Biochemist: This site mixes exposed strands with the side of a helix, and its greasy side chains lie among charged ones. How does a binder cover such a surface without stranding charges away from water? The target is a UPF0033 domain-containing protein from Nitrosomonadales: MINFDAEVDAIGLKCPMPMLKCKKGLNQLERKGVLKIMTTDKDAKKDFDFFCKQTGHKILSIEDHESVTTFFIEKA

The starting nanobody is: EVQLVESGGGLVQPGGSLRLSCAASGFTISEYVMSWVRQAPGKGLEWIGRIFRSGYPSYNPSLKSLVTISRDNSKNTLYLQMNSLRAEDTATYYCAKDKGDIVIRNDFSDMDYWGQGTTVTVSS

Backbone model:
Amino acid sequence: MINFDAEVDAIGLKCPMPMLKCKKGLNQLERKGVLKIMTTDKDAKKDFDFFCKQTGHKILSIEDHESVTTFFIEKA
Amino acid sequence: EVQLVESGGGLVQPGGSLRLSCAASGFTISEYVMSWVRQAPGKGLEWIGRIFRSGYPSYNPSLKSLVTISRDNSKNTLYLQMNSLRAEDTATYYCAKDKGDIVIRNDFSDMDYWGQGTTVTVSS
């Protein structure tokens, strides 16, 4: 079970809102802090992959439950 | 005037179940993140879980199997169902309204309104 330091609800939101909330959540964390973000946007995985590649952040885990996809992202 | 009033506390035996209620007035609970927090005697605050505006709940991992958070928007009321209660669950239980959509675990400073608490005692 992955521990997290912050969590953000982006369920029902579409581009660009999940990405904006992800950035805002990570900005509140120190290095190695973990953000849990919940999404329903089908493009979120692609967008978060690109974002993490560009910033050095790491996607630690992706969990699907029903229509909700949860990302655990570690701040670089 | 924003008010949160918890109820449903009391004495229960180990292994028992209890449902707490939090009646809200002065705001619409579905528009905010709502949380349950507890404080055992002589201890600090411990986050139990929350329900987001979408209705999606999130729980403290150590309590996830024991608790369920729900709300009834027509009654503007938040609920906490607790099962398999243990002596260590003895505490005052608070509901709280959060100011924002980004929640830092174990950081209670963004919770702008709190209820008075309801006391749960688990004792054989």
């Amino acid at each position: 079970m992955i521990n997290f330091d912050a969590e953000v609800d982006a369920i029902g939101l579409k581009c660009p809102m999940p990405m904006l909330k992800c950035k805002k959540g990570l900005n509140q964390l120190e290095r190695k802090g973990v953000l849990k973000i919940m999404t329903t946007d089908k493009d979120a995985k692609k967008d978060f992959d690109f974002f993490c590649k560009q910033t050095g952040h790491k996607i630690l885990s992706i969990e699907d439950h029903e229509s909700v996809t949860t990302f655990f992202i570690e701040k670089a | 005037e924003v008010q949160l009033v918890e109820s449903g506390g009391g004495l229960v035996q180990p292994g028992g179940s209890l449902r707490l209620s939090c009646a809200a007035s002065g705001f619409t609970i579905s528009e905010y993140v709502m949380s349950w927090v507890r404080q055992a005697p002589g201890k600090g605050l411990e986050w139990i879980g929350r329900i987001f505006r979408s209705g999606y709940p999130s729980y403290n991992p150590s309590l996830k199997s024991l608790v369920t958070i729900s709300r009834d928007n027509s009654k503007n009321t938040l609920y906490l169902q607790m099962n398999s209660l243990r002596a260590e669950d003895t505490a005052t239980y608070y509901c709280a309204k959060d100011k924002g959509d980004i929640v830092i675990r174990n950081d209670f400073s963004d919770m702008d309104y709190w209820g008075q608490g309801t006391t749960v005692t688990v004792s054989s």

Structural biologist: We can take it swap by swap, numbering each chain sequentially rather than by an antibody scheme. All the structures and binding effects here are computed predictions, not laboratory measurements.

Biochemist: What does F52R do, in the binder's CDR2?

Structural biologist: The starting nanobody has no reliable placement on the target, so Phe52 has no assignable partners. The mutant is predicted to bind worse and is dropped. Its placement is also uncertain, leaving the loss unexplained.

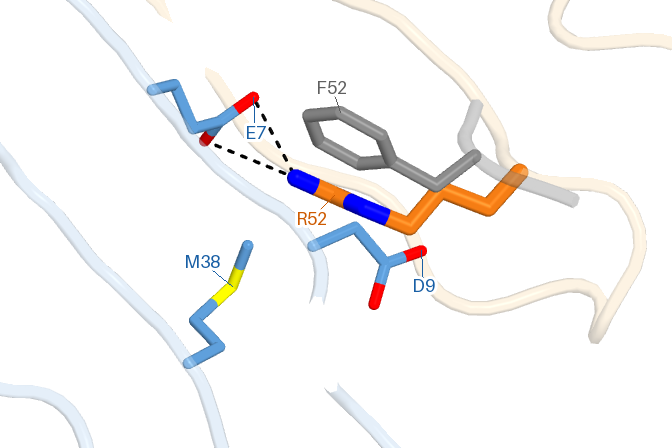
F52R is shown near target Glu7, Asp9 and Met38, with the old side chain gray, the new one orange and target residues blue. Each close-up shows one of several predicted models, with close polar atoms joined by dashes; only those that persist from model to model count as bonds in the text.

Biochemist: And R105L, in CDR3?

Structural biologist: Arg105 likewise has no dependable contacts. Predicted affinity is about the same, so the parent sequence stays. Leu105 does settle against target Phe4 and Asp5, with a main-chain hydrogen bond to the latter, but that brings no clear advantage.

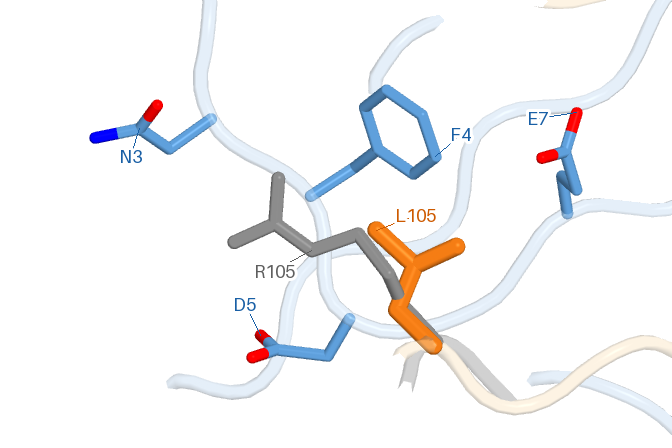
R105L is shown with target Asn3, Phe4, Asp5 and Glu7.

Biochemist: What about I104T, next door?

Structural biologist: Ile104's partners are unclear. The mutant is about as likely to bind, by the model, and is not kept. Thr104 cannot be placed reliably either, so we learn little about polarity here.

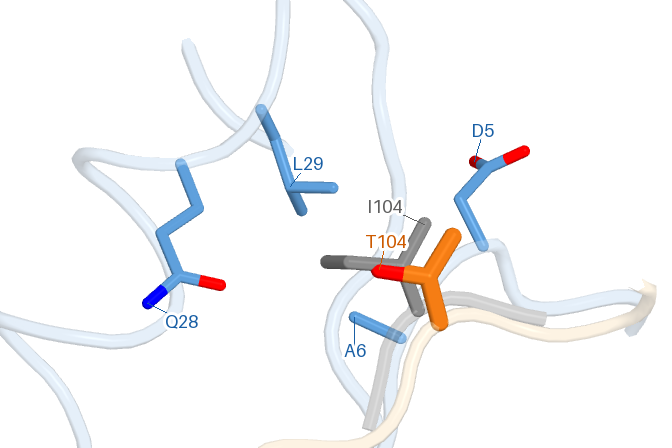
I104T is shown with target Asp5, Ala6, Gln28 and Leu29.

Biochemist: V103I adds one carbon to CDR3. What follows?

Structural biologist: Val103 starts without trustworthy contacts. The swap is predicted to boost binding and enters the parent sequence. The nanobody now has a defined position, with Ile103 hydrogen-bonded to target Glu7, backbone to backbone. That bond does not explain why the extra carbon matters.

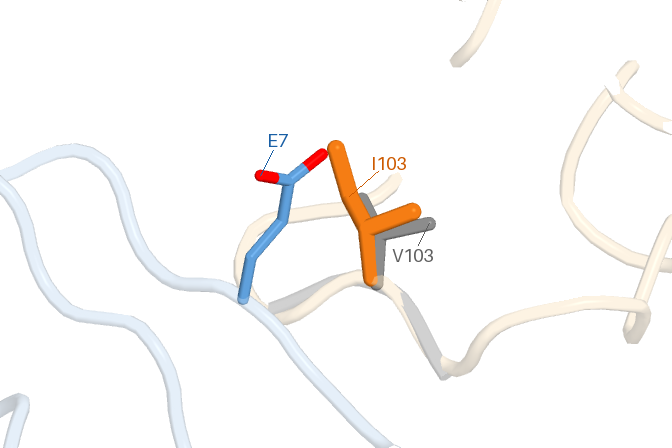
V103I is shown beside target Glu7.

Biochemist: How does R105V fare on that background?

Structural biologist: Arg105 now hydrogen-bonds to target Asn3 and the backbones of target Phe4 and Asp5, resting against both. Valine gives a predicted gain and is kept. It retains the packing and the main-chain bond to target Asp5. Elsewhere, binder Ser54 gains a hydrogen bond to target Asp9, binder Tyr56 loses one to target His65, and binder Ile104 replaces Ile102 against target Gln28. Perhaps a beta-branched residue suits this strand-like pairing, though leucine's neutral result comes from a different background.

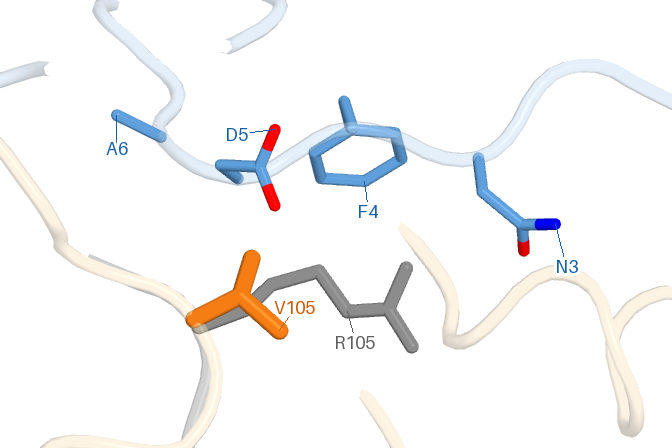
R105V is shown with target Asn3, Phe4, Asp5 and Ala6.

Biochemist: What of D98H, near the base of CDR3?

Structural biologist: Asp98 has no lasting contact with the target. Predicted affinity is higher, and histidine is carried forward. His98 makes no lasting contact either. Binder Ile102 takes target Gln28 back from Ile104, while framework Trp47 and Pro61 leave target Phe4. The loop may shift, but the contacts offer no direct explanation.

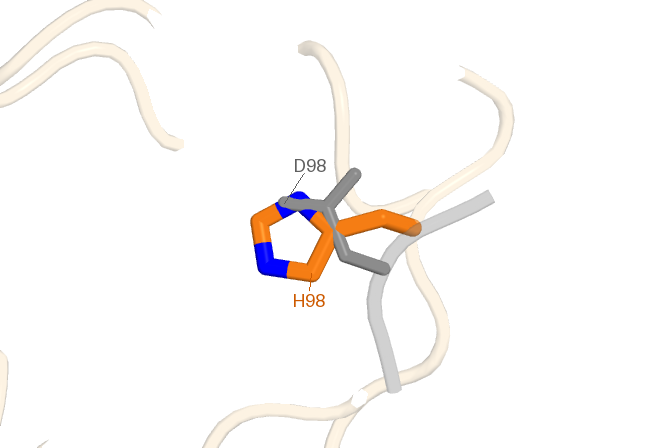
D98H is shown with no target residue close enough to draw.

Biochemist: Suppose we combine I103L+V105A.

Structural biologist: Ile103 pairs with the backbone of target Glu7, and Val105 lies against target Phe4 and Asp5. This mutant is far less likely to bind, by the model, and is discarded. Both main-chain bonds survive, but Ala105 no longer reaches target Phe4, and binder Ile102 loses target Gln28. Reduced packing or the loss of two beta-branched residues could be responsible; the swaps cannot be separated.

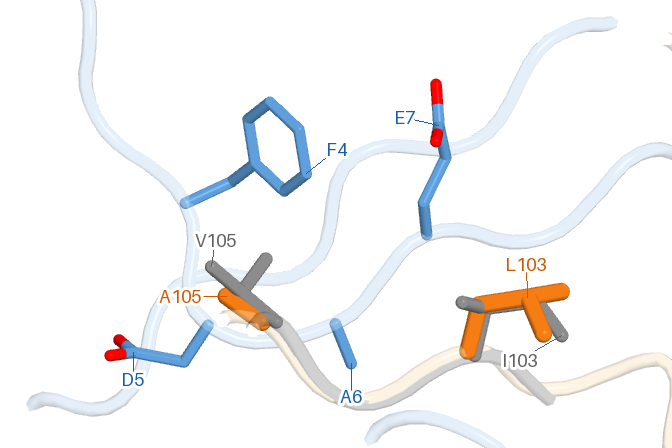
I103L+V105A is shown with target Phe4, Asp5, Ala6 and Glu7.

Biochemist: And S58D+I102V, spanning CDR2 and CDR3?

Structural biologist: Ser58 hydrogen-bonds to target Glu7, while Ile102 nestles between target Val8 and the helix residues Lys24, Gly25 and Gln28. The pair is predicted to bind better, and both join the parent sequence. Val102 keeps the same neighbours. Asp58 forms a salt bridge with target Lys36, although it also presses against the like-charged target Glu7. The bridge may outweigh that repulsion, but either swap could supply the gain.

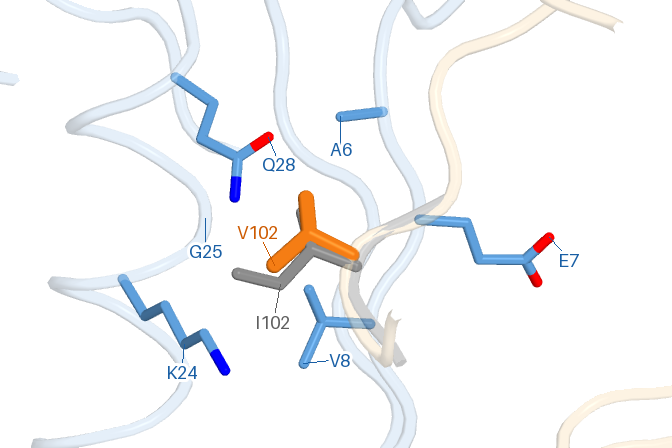
I102V is shown with target Val8, Lys24, Gly25 and Gln28 among its neighbours.

Biochemist: What happens with the reversal I103V?

Structural biologist: Ile103 still has its backbone bond to target Glu7. Predicted affinity is essentially unchanged, so isoleucine stays. Valine makes the same bond, and the extra carbon seems dispensable in this background.

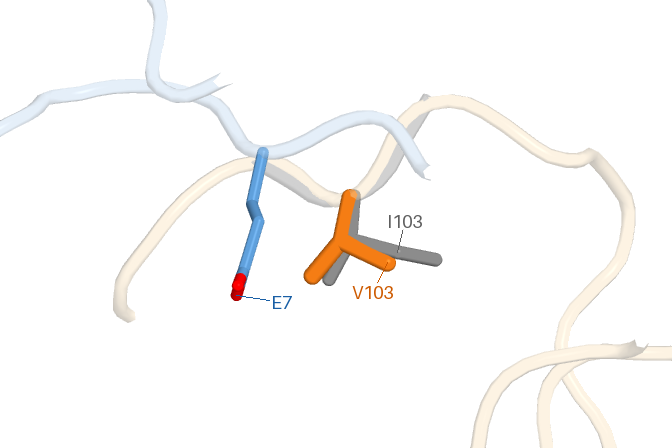
I103V is shown beside target Glu7.

Biochemist: And I103V+D110G, both in CDR3?

Structural biologist: Ile103 makes that same bond, and Asp110 has no persistent target partner. The result is a predicted gain, and both swaps are kept. Val103 preserves the bond, while Gly110 also lacks a partner. Since I103V alone is neutral, D110G probably makes the difference, perhaps through loop flexibility or the removal of a charge.

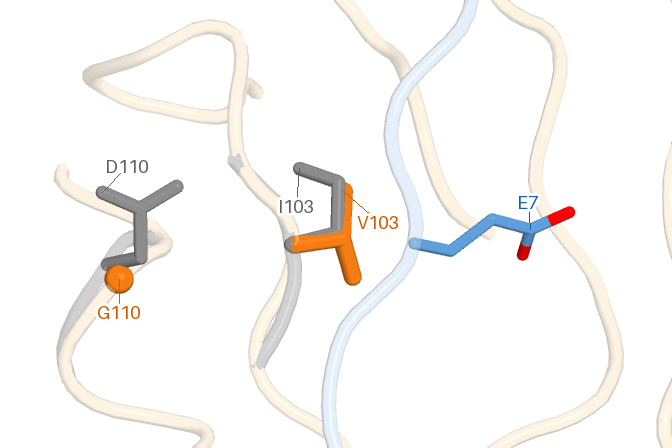
I103V+D110G is shown with target Glu7.

Biochemist: F52Y+Y56F moves a hydroxyl between two CDR2 rings. Does that matter?

Structural biologist: Phe52 covers target Glu7, Asp9 and Met38, and Tyr56 covers target Ile11, Met38 and Val68. Predicted affinity is much lower, so the parent sequence stands. Tyr52 adds a hydrogen bond to target Glu7, but Phe56 loses target Val68, and binder Asp58 no longer leans on target Glu7. Burying the new hydroxyl may be costly, or removing the old one may loosen the fit; neither swap is isolated.

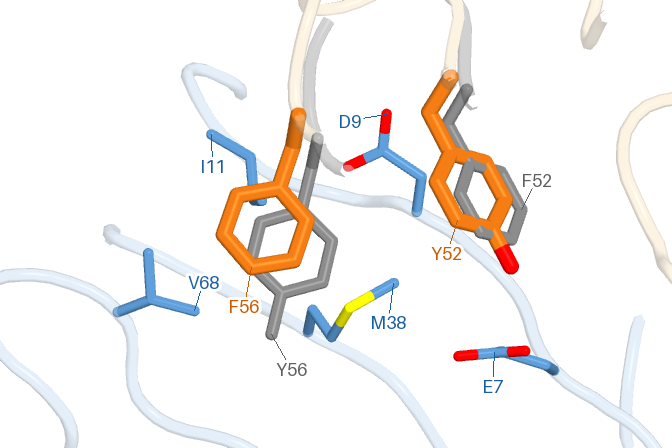
F52Y+Y56F is shown with target Glu7, Asp9, Ile11, Met38 and Val68.

Biochemist: What does V103P do?

Structural biologist: Val103 bonds through its main chain to target Glu7. Proline is predicted to diminish binding sharply and is rejected. The complex no longer has a reliable arrangement. Proline lacks an amide hydrogen and constrains the backbone, so it probably breaks the pairing that valine, isoleucine and leucine all allow.

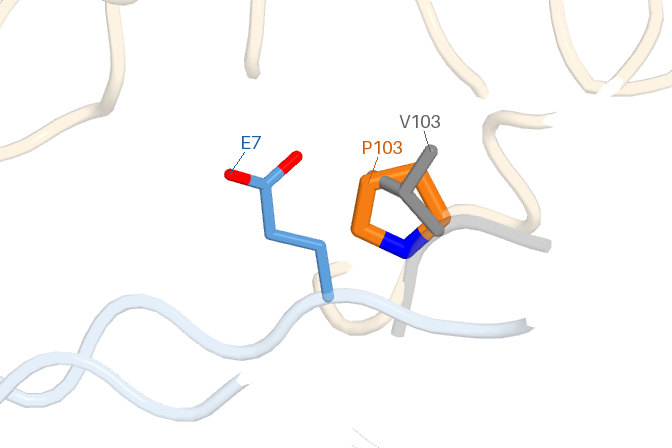
V103P is shown beside target Glu7.

Biochemist: How about D58Y, in CDR2?

Structural biologist: Asp58 bridges to target Lys36 and sits against target Glu7. There is a large predicted loss, so aspartate stays. Tyr58 touches target Phe4 and Glu7, and binder Asp101 gains a salt bridge to target Lys24, but the bridge to target Lys36 is gone. A small polar residue apparently suits this charged spot better than a bulky ring.

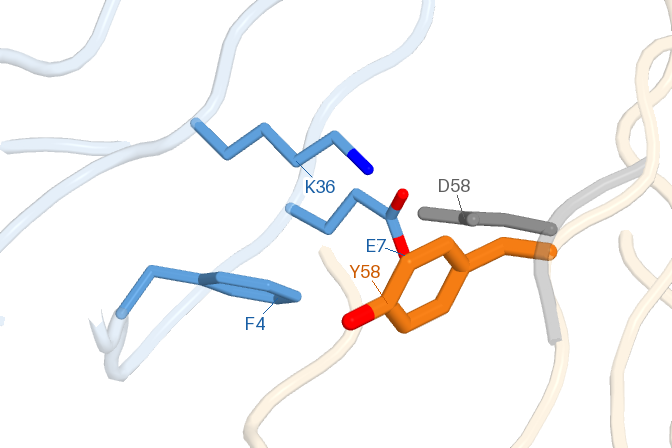
D58Y is shown with target Phe4, Glu7 and Lys36.

Biochemist: And T28E, in CDR1?

Structural biologist: Binder Thr28 makes no consistent target contact. Predicted binding hardly moves, and the swap is left out. Glutamate finds no partner either, as expected for a position outside the interface.

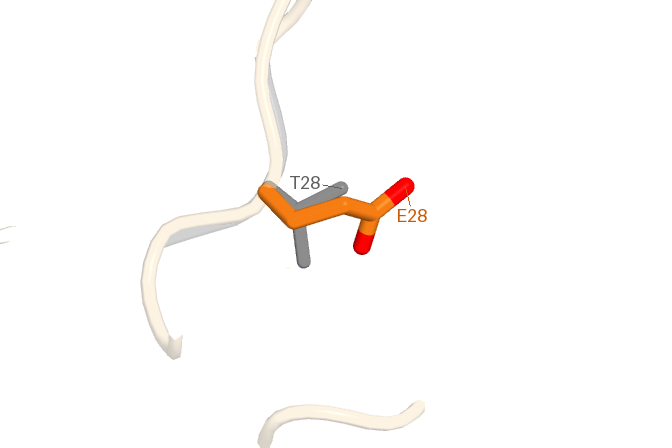
T28E is shown with no target residue near enough to draw.

Biochemist: What comes of D101E+V105K, in CDR3?

Structural biologist: Asp101 forms a salt bridge with target Lys21, and Val105 rests on target Phe4 and Asp5. The mutant is predicted to bind worse and is set aside. Yet Glu101 bridges to both target Lys21 and Lys24, and Lys105 keeps valine's contacts, so the contacts do not explain the loss. Ordering two longer side chains may carry a cost. That would fit valine's advantage over arginine at 105, without proving lysine responsible.

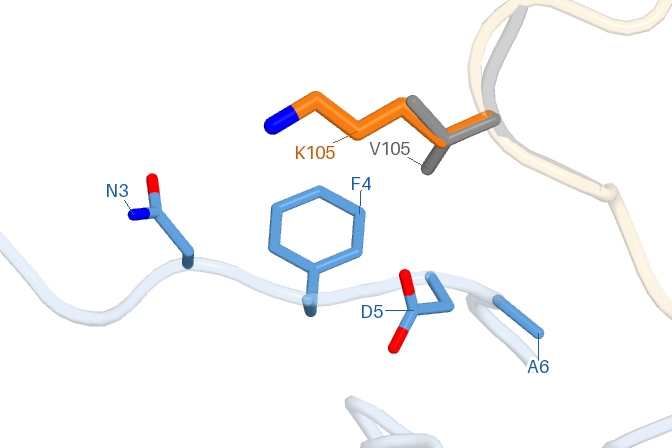
V105K is shown with target Asn3, Phe4, Asp5 and Ala6.

Biochemist: What about R50M+Y56I, in CDR2?

Structural biologist: Arg50 pairs its charge with target Glu7, while Tyr56 spans target Ile11, Met38 and Val68. The mutant is much less likely to bind, by the model, and neither swap is kept. Met50 touches target Glu7 without balancing its charge, Ile56 reaches only target Ile11, and binder Ser54 loses its backbone hydrogen bond to target Asp9. Lost charge pairing and reduced coverage could both contribute.

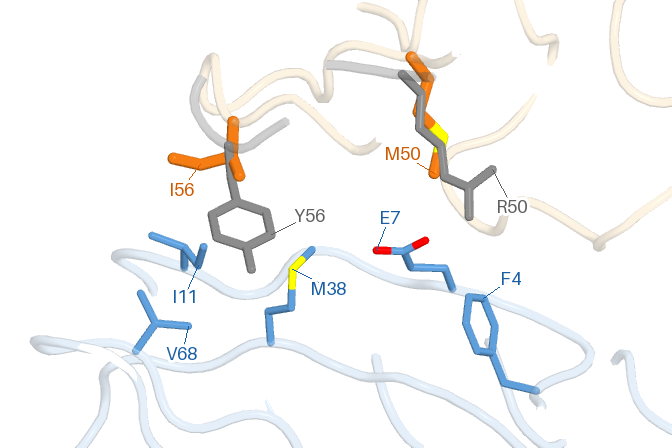
R50M+Y56I is shown with target Phe4, Glu7, Ile11, Met38 and Val68.

Biochemist: And D107N, in CDR3?

Structural biologist: Asp107 has no regular partner on the target. Predicted affinity stays about level, and the parent sequence is retained. Asn107 has none either, suggesting that this charge matters little.

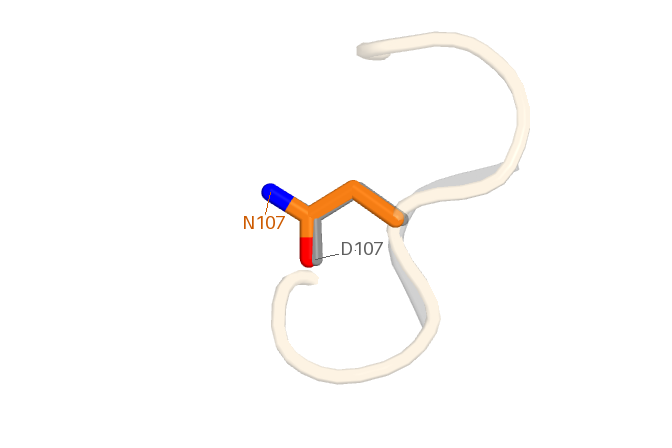
D107N is shown with no target residue within drawing range.

Biochemist: What does R50N do on its own?

Structural biologist: Arg50 supplies the salt bridge to target Glu7. The mutant is predicted to bind far worse, so arginine stays. Asn50 only grazes that glutamate, and binder Ser54 again loses its backbone bond to target Asp9, although binder Phe52 picks up target Val8. Together with the methionine mutant, this suggests that the position needs both reach and positive charge.

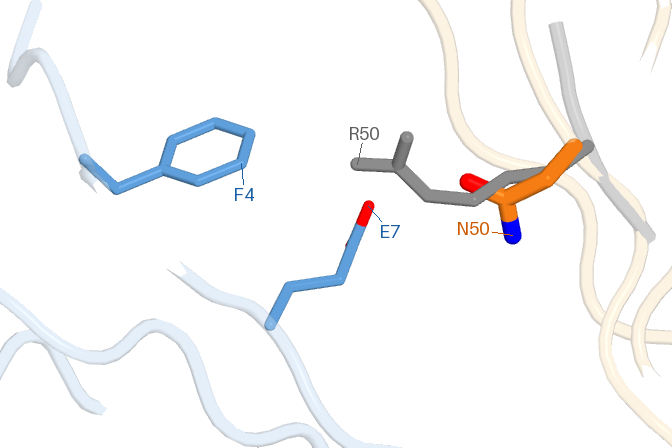
R50N is shown with target Phe4 and Glu7.

Biochemist: Which design comes out best overall?

Structural biologist: The one carrying S58D+D98H+I102V+R105V+D110G, with position 103 back at valine. Its predicted affinity is far higher than the starting nanobody's, and its interface is modelled with confidence.

Its sequence is: EVQLVESGGGLVQPGGSLRLSCAASGFTISEYVMSWVRQAPGKGLEWIGRIFRSGYPDYNPSLKSLVTISRDNSKNTLYLQMNSLRAEDTATYYCAKHKGDVVIVNDFSGMDYWGQGTTVTVSS

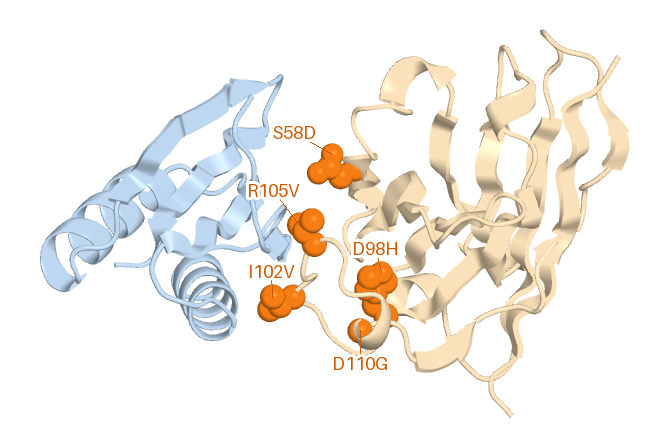
The whole final complex is shown with the target pale blue, the binder pale orange and the side chains that differ from the start as orange spheres.

Biochemist: So what does this target want from a binder?

Structural biologist: The predictions favor a CDR3 whose backbone pairs with target Glu7 and Asp5, using valine or isoleucine at binder position 103 and valine at 105, which also covers target Phe4. Alongside, binder Val102 fits between strand and helix, and binder Asp101 meets target Lys21. Binder His98 and probably Gly110 help indirectly.

In CDR2, they favor the long, positive Arg50 facing target Glu7 and the short, acidic Asp58 facing target Lys36. Binder Ser54 hydrogen-bonds to target Asp9, while the binder's Phe52 and Tyr56 rings cover the patch around target Met38.

The clearest things to avoid in the binder are proline at 103, a short neutral residue at 50 and a bulky ring at 58. On the less direct evidence of paired swaps, the predictions also disfavor altering the two CDR2 rings or putting alanine or lysine at 105, even when the mutant gains a hydrogen bond or salt bridge.